The target is the tRNA (adenosine(37)-N6)-threonylcarbamoyltransferase complex ATPase subunit type 1 TsaE from Facklamia lactis.

Target sequence: MKELMSHNIEETQRFAEQLANNVHGGSLILLMGPLGSGKTAFAQAFGKALGIKRAIKSPTYTIVKEYELPDVGKAQRFIHIDAYRLEEGGAETIDIDQYLDQNHICMIEWPQFVQDYLPDNYIEIHFDFLSEKQRKLTVVLAENADMNHQKLIRNWLE

Starting minibinder sequence: SRRERLRIWAKFEARSYLSQLEFAPDSERFADSKDELRRLIAGLEAGDPDGLDAGREVRRIWARAQ

Computed backbone of the complex, before any changes:
């Protein structure tokens, strides 16, 4: 468990950029925290730093956004899932497993609503308020996380 | 375990919403909601509610505060 202090949105975005520099295919990142905590800004800065080439059209684009990444990189696709609308059900219709691929980098907001479909192999980022502008990011490694996720945290947070 | 993971996640969620209410400009009008979240956090630490049930309650408290 590691804690990061962010004084403003630009610092939150900078943490996302640093994470993007260290991820590899198969990375699964869970974002947790209330609306307005910075999760979406983090995800957008992360995707931009990965060098998104284009959005891939999807029939479920309101929940799952897919993006093509550069060929010289860490993965083929960036997958951004916002499971907020799945609290009352519907996760089974998304087929989450197809997005959890060794050639994808996957970032999930509201992961508790798809928890039954997740492996025990990810990192968690919890966003918390310290003041009106300041945030605390708490980074947690899954209990059974693989070596790639362990290395990701070390390289990101050293 | 999955059950314990959900309990931990619910506790993080409750603390984050509590912090958001405590640092809101009009924080004092949320006194009841903040107290409800504090009690829920205490219950989760004592092993009381299921994590999924607790998470639903957190979001219910938040919706009422809006």
């Amino acid at each position: 468990m590691k804690e990061l202090m962010s004084h403003n949105i630009e610092e939150t975005q900078r943490f996302a950029e640093q994470l993007a520099n260290n991820v590899h295919g198969g990375s699964l990142i869970l974002l947790m925290g209330p609306l307005g905590s910075g999760k979406t800004a983090f995800a957008q800065a992360f995707g931009k730093a990965l060098g998104i080439k284009r959005a891939i059209k999807s029939p479920t684009y309101t929940i799952v956004k897919e993006y093509e990444l550069p060929d010289v990189g860490k993965a083929q696709r960036f997958i951004h899932i916002d499971a907020y609308r799945l609290e009352e059900g519907g996760a089974e219709t998304i087929d989450i497993d197809q997005y959890l691929d060794q050639n994808h980098i996957c970032m999930i907001e509201w992961p508790q609503f798809v928890q039954d479909y997740l492996p025990d192999n990810y990192i968690e980022i919890h966003f918390d308020f310290l003041s009106e502008k300041q945030r605390k990011l708490t980074v947690v490694l899954a209990e059974n996380a693989d070596m790639n996720h362990q290395k990701l945290i070390r390289n990101w947070l050293e | 375990s999955r059950r314990e993971r959900l309990r931990i996640w619910a506790k993080f969620e409750a603390r984050s919403y509590l912090s958001q209410l405590e640092f809101a400009p009009d924080s004092e009008r949320f006194a009841d909601s903040k107290d409800e979240l504090r009690r829920l956090i205490a219950g989760l630490e004592a092993g009381d509610p299921d994590g999924l049930d607790a998470g639903r309650e957190v979001r219910r408290i938040w919706a009422r505060a809006q």

All structures and binding outcomes here come from computation, not from experiment.

## Trial 1: Arg2Lys

The binder substitution Arg2Lys, in helix 1, is computed to be favorable and becomes the baseline. Arginine packs against the target's Gln115 and forms a salt bridge with its Asp116. Lysine keeps only the salt bridge, so the contacts do not explain the gain.

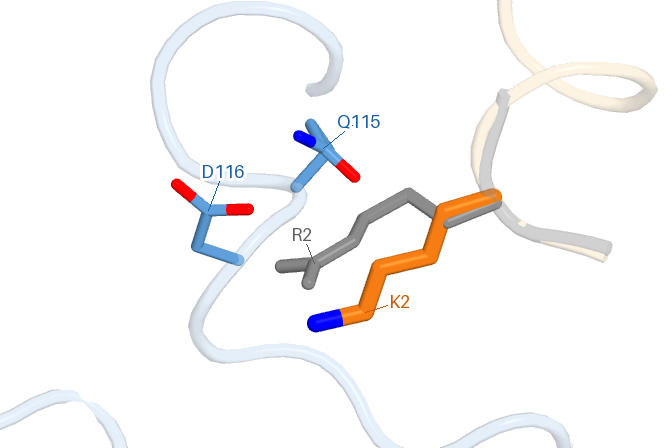
Arg2Lys beside target Gln115 and Asp116, with the old side chain gray, the new one orange and target residues blue. Here and below, any dashes link polar atoms that lie close in one sampled model; the description keeps to bonds found in a majority of the models.

## Trial 2: Arg5Gln, Phe12Tyr, Arg15Tyr

With Arg5Gln, Phe12Tyr and Arg15Tyr in helix 1, the modelled interaction gets much weaker. Position 5 loses its hydrogen bond to the target's Tyr122, and position 12 keeps target His126 but loses Thr138. Position 15 only grazes target Asp128 either way. The binder's Lys2 and Ser19 also lose contacts, so no one substitution can be blamed.

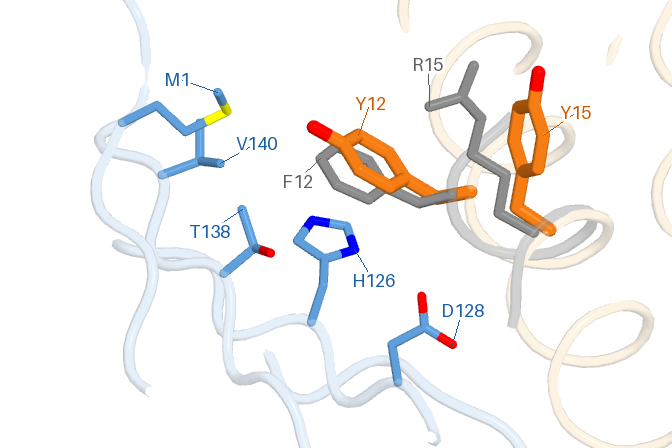
Phe12Tyr and Arg15Tyr with target His126, Asp128 and Thr138.

## Trial 3: Lys2His, Ser16His

Combining Lys2His and Ser16His is computed to be strongly unfavorable, and the binder cannot be placed reliably. In the baseline, Lys2 pairs with target Asp116, while Ser16 hydrogen-bonds to target Asp128 and the Phe127 backbone. Histidine, mostly uncharged, may be a poor partner for Asp116 and too bulky for the serine's site.

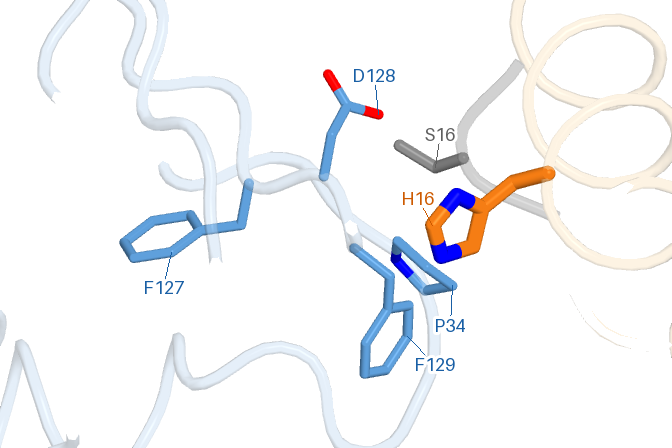
Ser16His with target Pro34, Phe127 and Asp128.

## Trial 4: Trp9Gln, Glu13Lys, Gln20His

Trp9Gln, Glu13Lys and Gln20His, all in helix 1, make the modelled interaction far weaker and leave the binding position uncertain. Trp9 normally lies against the target's Leu30, Met32, Pro111, Gln112, Gln115 and Glu124, a surface glutamine is unlikely to cover. The marginal contacts of Glu13 and the hydrogen bond from Gln20 to the target's Leu35 backbone are also at stake.

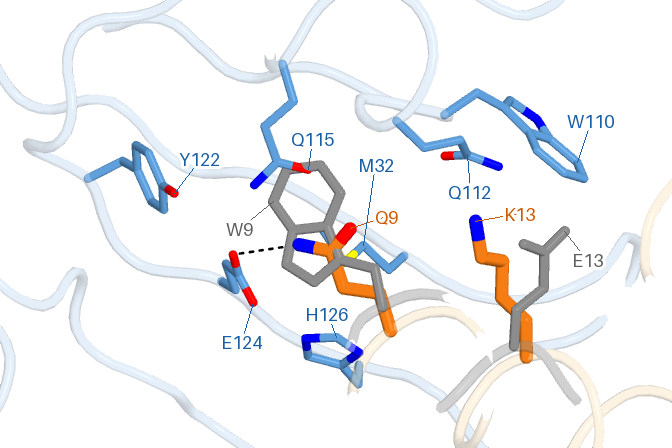
Trp9Gln and Glu13Lys with target Met32, Trp110, Gln112 and Glu124.

## Trial 5: Ser19Arg, Gly55Ser, Trp62Gln

Under Ser19Arg, Gly55Ser and Trp62Gln, the modelled interaction gets stronger, and all three enter the baseline. Arg19 in helix 1 replaces a hydrogen bond to target Asp128 with a salt bridge, giving up contact with Phe129. In helix 3, two previously unengaged positions reach the target: Ser55 brushes Gln112 and Phe113, and Gln62 packs against Pro34 and Leu35. Charge pairing and broader contact could both contribute.

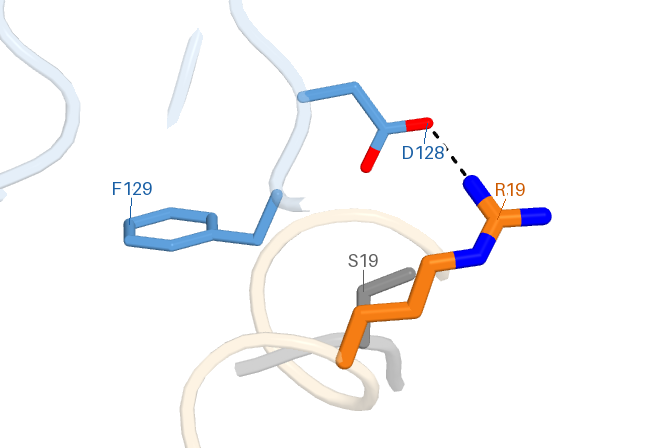
Ser19Arg with target Asp128 and Phe129.

## Trial 6: Arg5Phe, Gln20Met, Arg56Asp

The set Arg5Phe, Gln20Met and Arg56Asp is computed to be highly unfavorable, yielding no dependable complex. Phenylalanine cannot reproduce Arg5's bonds to target Asp120 and Tyr122, nor methionine Gln20's bond to the Leu35 backbone. Asp56 in helix 3 brings a negative charge where arginine touched target Glu87, which may add repulsion.

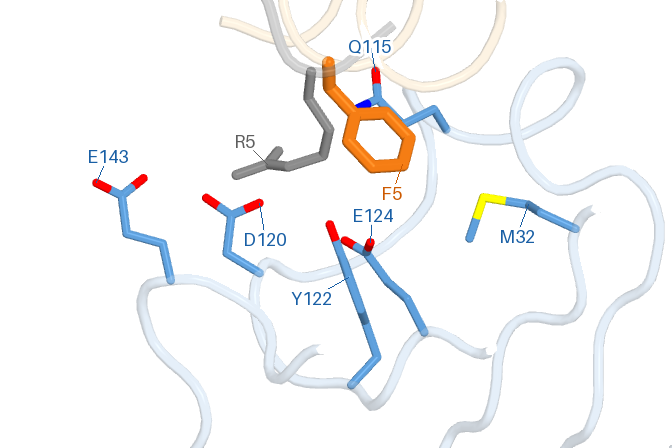
Arg5Phe, laid onto the earlier design's pose, with target Asp120 and Tyr122.

## Trial 7: Arg5Lys, Ser16Leu, Gln62Met

The modelled interaction gets much weaker with Arg5Lys, Ser16Leu and Gln62Met, and no trustworthy arrangement emerges. Lysine keeps the charge that pairs with target Asp120 but has shorter reach. Leucine removes the hydroxyl beside the target's Phe127 backbone, and methionine alters the side chain resting on its Pro34 and Leu35. Their effects cannot be separated.

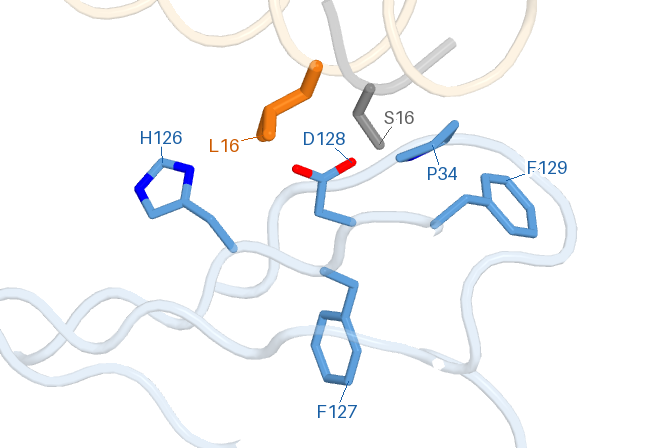
Ser16Leu with target Pro34, Phe127 and Asp128.

## Trial 8: Gln20Met

Alone, Gln20Met is computed to be unfavorable. Methionine still packs against the target's Phe129 but loses the hydrogen bond to its Leu35 backbone. Since the two side chains are similar in size, the polar amide is probably what matters.

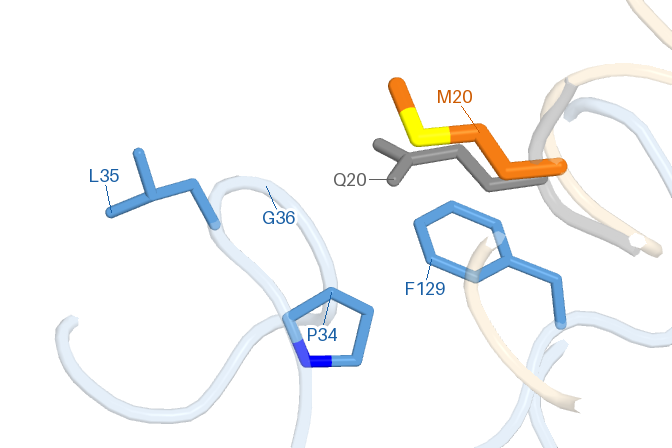
Gln20Met with target Leu35 and Phe129.

## Trial 9: Arg15Ser, Arg56Asn

Together, Arg15Ser and Arg56Asn are computed to be favorable and are carried forward. Ser15 gives up a faint contact with target Asp128, while Asn56 leaves target Glu87 and barely reaches Phe113. Elsewhere, the binder's Phe12 and Glu13 gain contact with target Met32, and Glu13 with Gly33, though a few other contacts lapse. The gain may be indirect, through better seating of helix 1.

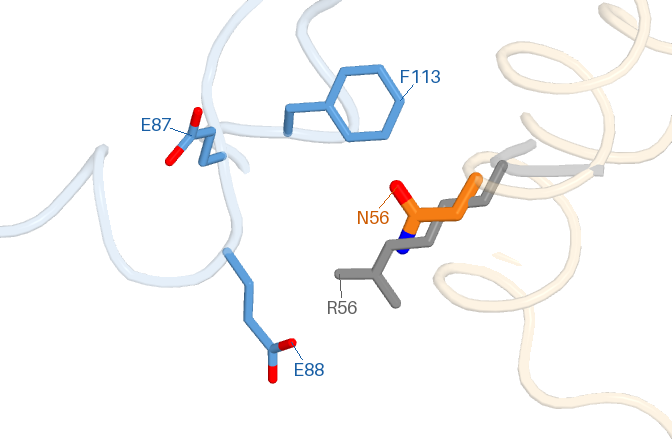
Arg56Asn with target Glu87, Glu88 and Phe113.

## Trial 10: Trp9Thr, Arg59Val

Trp9Thr with Arg59Val leaves the modelled interaction far weaker. Of the tryptophan's target partners, threonine retains only Met32 and Gln112. In helix 3, valine packs against target Tyr84, Trp110 and Phe113 but loses arginine's hydrogen bonds to the Tyr84 and Leu86 backbone. The added packing apparently cannot offset these losses.

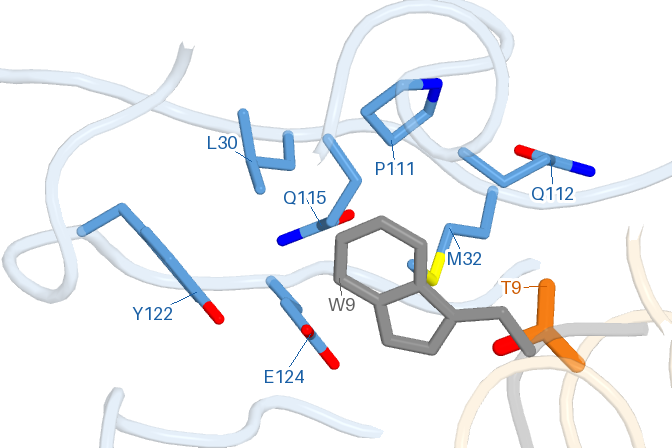
Trp9Thr with target Leu30, Met32, Pro111 and Glu124.

## Trial 11: Phe12Met, Ser16Leu, Arg59Ile

Phe12Met, Ser16Leu and Arg59Ile are computed to be very unfavorable as a group. Met12 keeps target Met32 and His126 but loses Phe127 and Asp128. Leu16 touches target Asp128 without serine's hydrogen bonds, and Ile59, like valine, trades backbone bonds for extra packing. Greasy side chains seem poor replacements where the target offers polar partners.

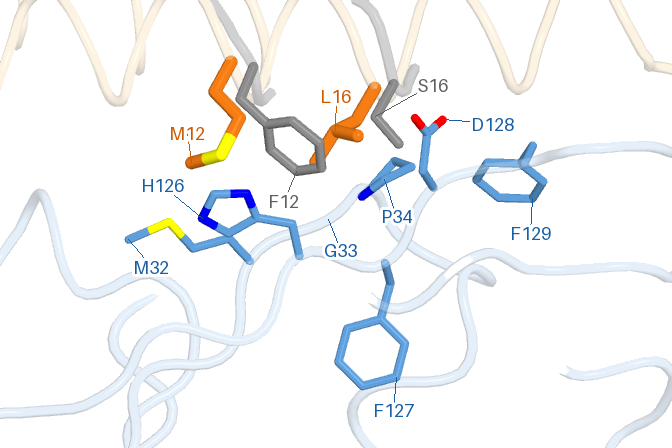
Ser16Leu and Phe12Met with target Met32, His126, Phe127 and Asp128.

## Trial 12: Gln62Arg

Gln62Arg makes the modelled interaction much weaker. Arginine preserves both the packing and the backbone hydrogen bond at target Leu35, but loses Pro34. The binder's Phe12 and Glu13 also leave target Met32, suggesting that the longer, charged side chain disturbs how helix 1 sits.

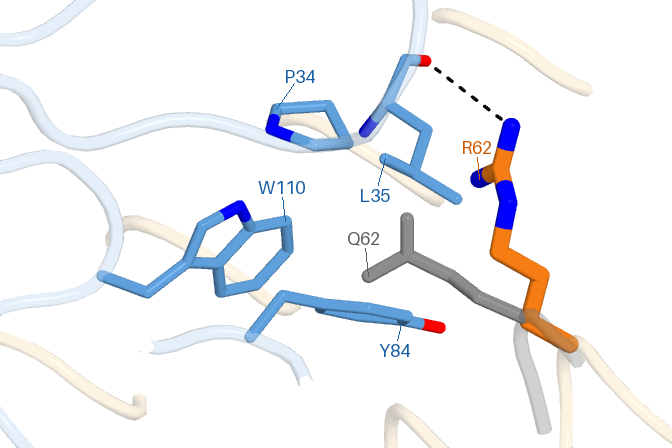
Gln62Arg with target Pro34 and Leu35.

## Trial 13: Lys2Tyr

Lys2Tyr is computed to be strongly unfavorable. In the current baseline, lysine simply packs against target Gln115. Tyrosine does the same and adds a hydrogen bond to Asp116, so the contacts do not account for the drop. Losing a positive charge near that aspartate may play a part.

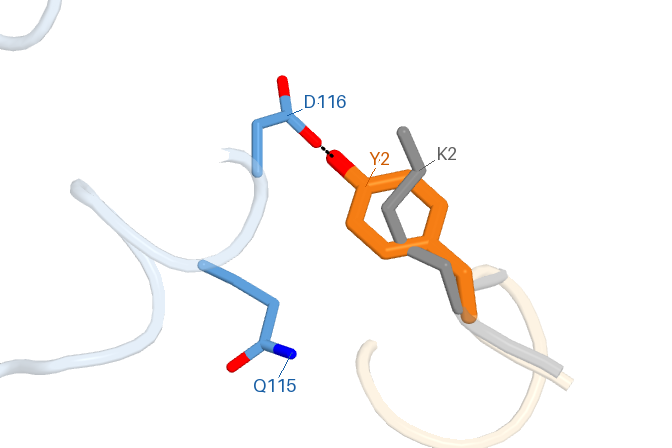
Lys2Tyr with target Gln115 and Asp116.

## Trial 14: Ala63Leu

With Ala63Leu in helix 3, the modelled interaction is essentially unchanged, and the baseline keeps alanine. Leucine turns a glancing contact with target Tyr84 into packing, while the binder's Ser55 loses target Gln112. The two effects may cancel.

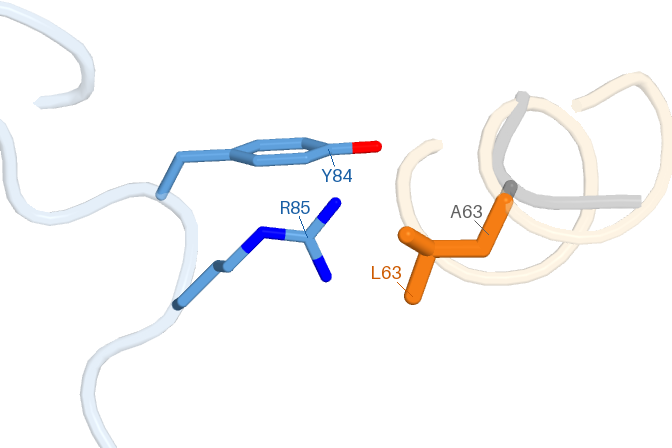
Ala63Leu with target Tyr84 and Arg85.

## Trial 15: Leu6Val, Gln20Lys, Arg59Asp

The modelled interaction gets far weaker after Leu6Val, Gln20Lys and Arg59Asp. The shorter Val6 in helix 1 keeps target Gln115 but loses Gln112, whereas Lys20 preserves glutamine's contacts. Asp59 retains only packing on target Tyr84. Its carboxylate cannot donate hydrogen bonds to backbone carbonyls as arginine can, a plausible but unisolated cause.

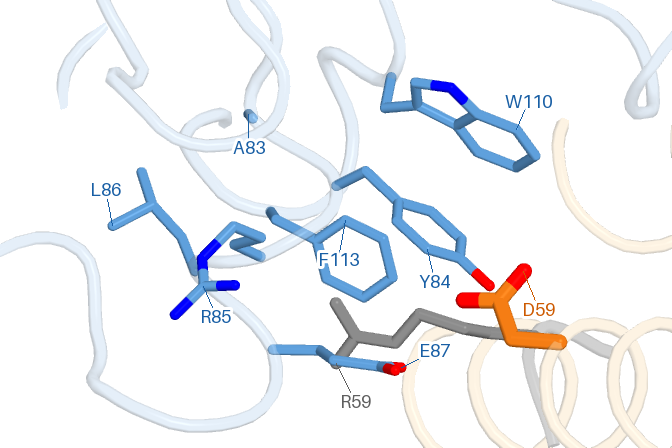
Arg59Asp with target Tyr84, Leu86 and Phe113.

## Trial 16: Trp9Val

By itself, Trp9Val is computed to be highly unfavorable. Valine reaches only the target's Met32 and Gln112, losing Leu30, Pro111, Gln115 and the hydrogen bond to Glu124. Hydrophobicity alone appears insufficient: the site seems to need the broad indole ring and perhaps its NH, consistent with the glutamine and threonine variants.

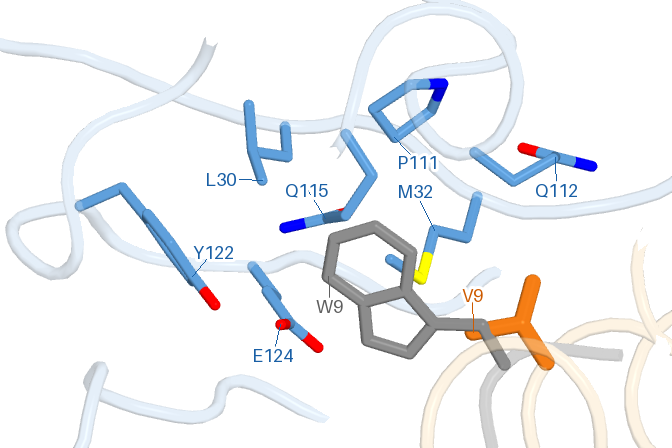
Trp9Val with target Leu30, Met32, Pro111 and Glu124.

## Trial 17: Glu13Lys, Ser55Ala

Pairing Glu13Lys with Ser55Ala makes the modelled interaction much weaker, with no reliable placement of the binder. Glu13 now packs against target Met32 and Gly33 and hydrogen-bonds to the Gly33 backbone, while Ser55 rests on target Gln112 and Phe113. Charge reversal is the more drastic change, but loss of the serine hydroxyl could also matter.

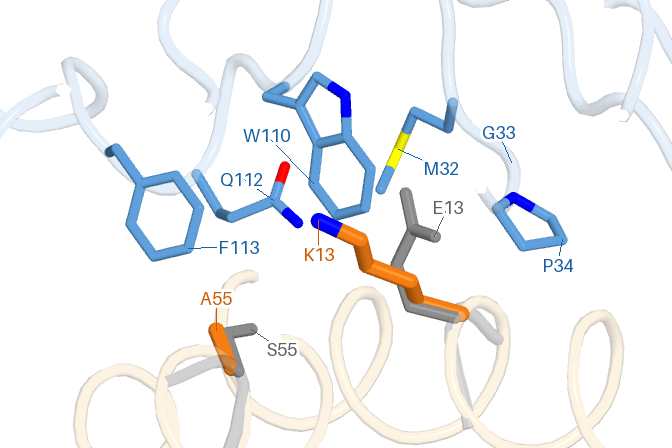
Glu13Lys and Ser55Ala, laid onto the earlier design's pose, with target Met32, Gly33, Gln112 and Phe113.

## Trial 18: Lys2Arg, Gln62Trp

Restoring two starting residues through Lys2Arg and Gln62Trp is computed to be very unfavorable. Arg2 adds hydrogen bonds to target Gln115 and packing on Asp116. Trp62 keeps packing on target Leu35 but loses Pro34 and the backbone hydrogen bond. The binder's Phe12 again leaves target Met32, echoing Gln62Arg and suggesting that bulk at position 62 fits poorly.

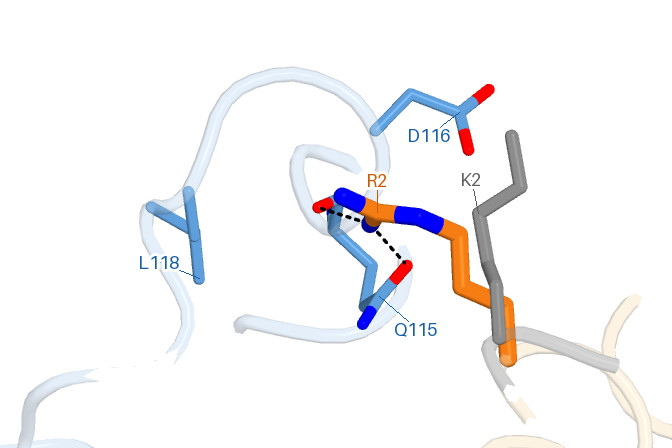
Lys2Arg with target Gln115 and Asp116.

## Trial 19: Arg5Trp

Arg5Trp leaves the modelled interaction much weaker. Tryptophan abandons the bonds to target Asp120 and Tyr122 and moves onto Met32, Gln112, Gln115 and Glu124. The binder's Trp9, one helical turn away, loses target Leu30, Pro111 and Gln115. The two rings appear to compete for one site.

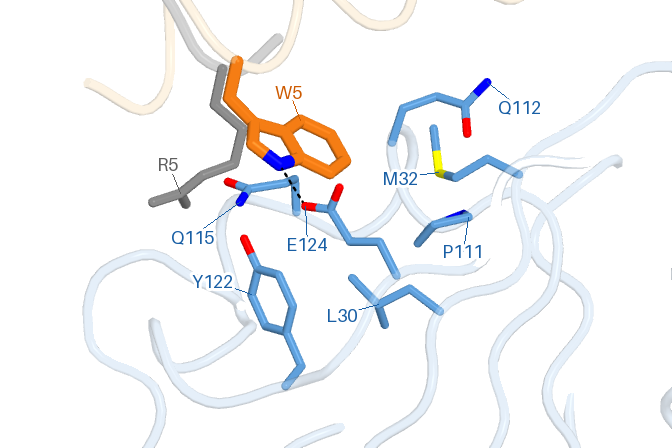
Arg5Trp with target Met32, Gln112, Gln115 and Glu124.

## What the predictions favor

The best design is the baseline from trial 9, carrying Arg2Lys, Arg15Ser, Ser19Arg, Gly55Ser, Arg56Asn and Trp62Gln. Its modelled interaction is far stronger than the starting design's, and its interface is predicted with confidence.

Final sequence: SKRERLRIWAKFEASSYLRQLEFAPDSERFADSKDELRRLIAGLEAGDPDGLDASNEVRRIQARAQ

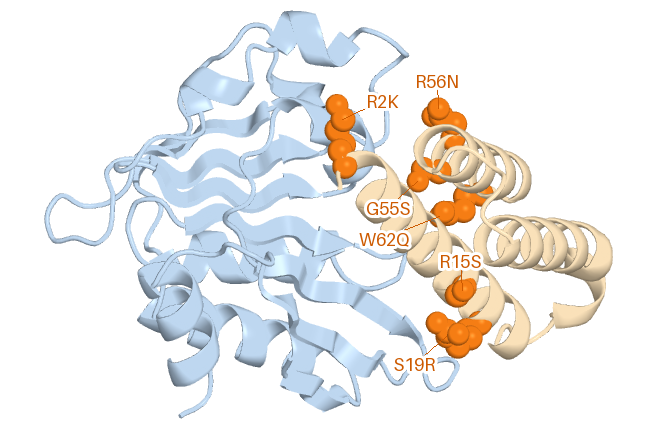
The final complex, with the target pale blue, the binder pale orange and side chains that differ from the start as orange spheres.

The predictions favor a helix 1 anchored by tryptophan at position 9, covering the target's Leu30, Met32 and Pro111 and hydrogen-bonding to Glu124. Phe12 and Phe23 extend the packing to target His126 and Phe129. Polar residues flank these rings: lysine at 2 near target Asp116, arginine at 5 for Asp120, and glutamine at 20 for the Leu35 backbone. In helix 3, glutamine at 62 suits target Pro34 and Leu35.

With less certainty, because they change only in combinations, the predictions also favor Glu13 against target Gly33, a small hydroxyl at 16, Arg19 paired with target Asp128, and Arg59 bonded to the target backbone at Tyr84 and Leu86.

The changes to avoid are shrinking Trp9, crowding it with a second large ring, putting tyrosine at 2, enlarging position 62, and exchanging hydrogen-bonding side chains for hydrophobic ones. Added contacts at one position do not ensure stronger predicted binding, especially when they displace a neighbor.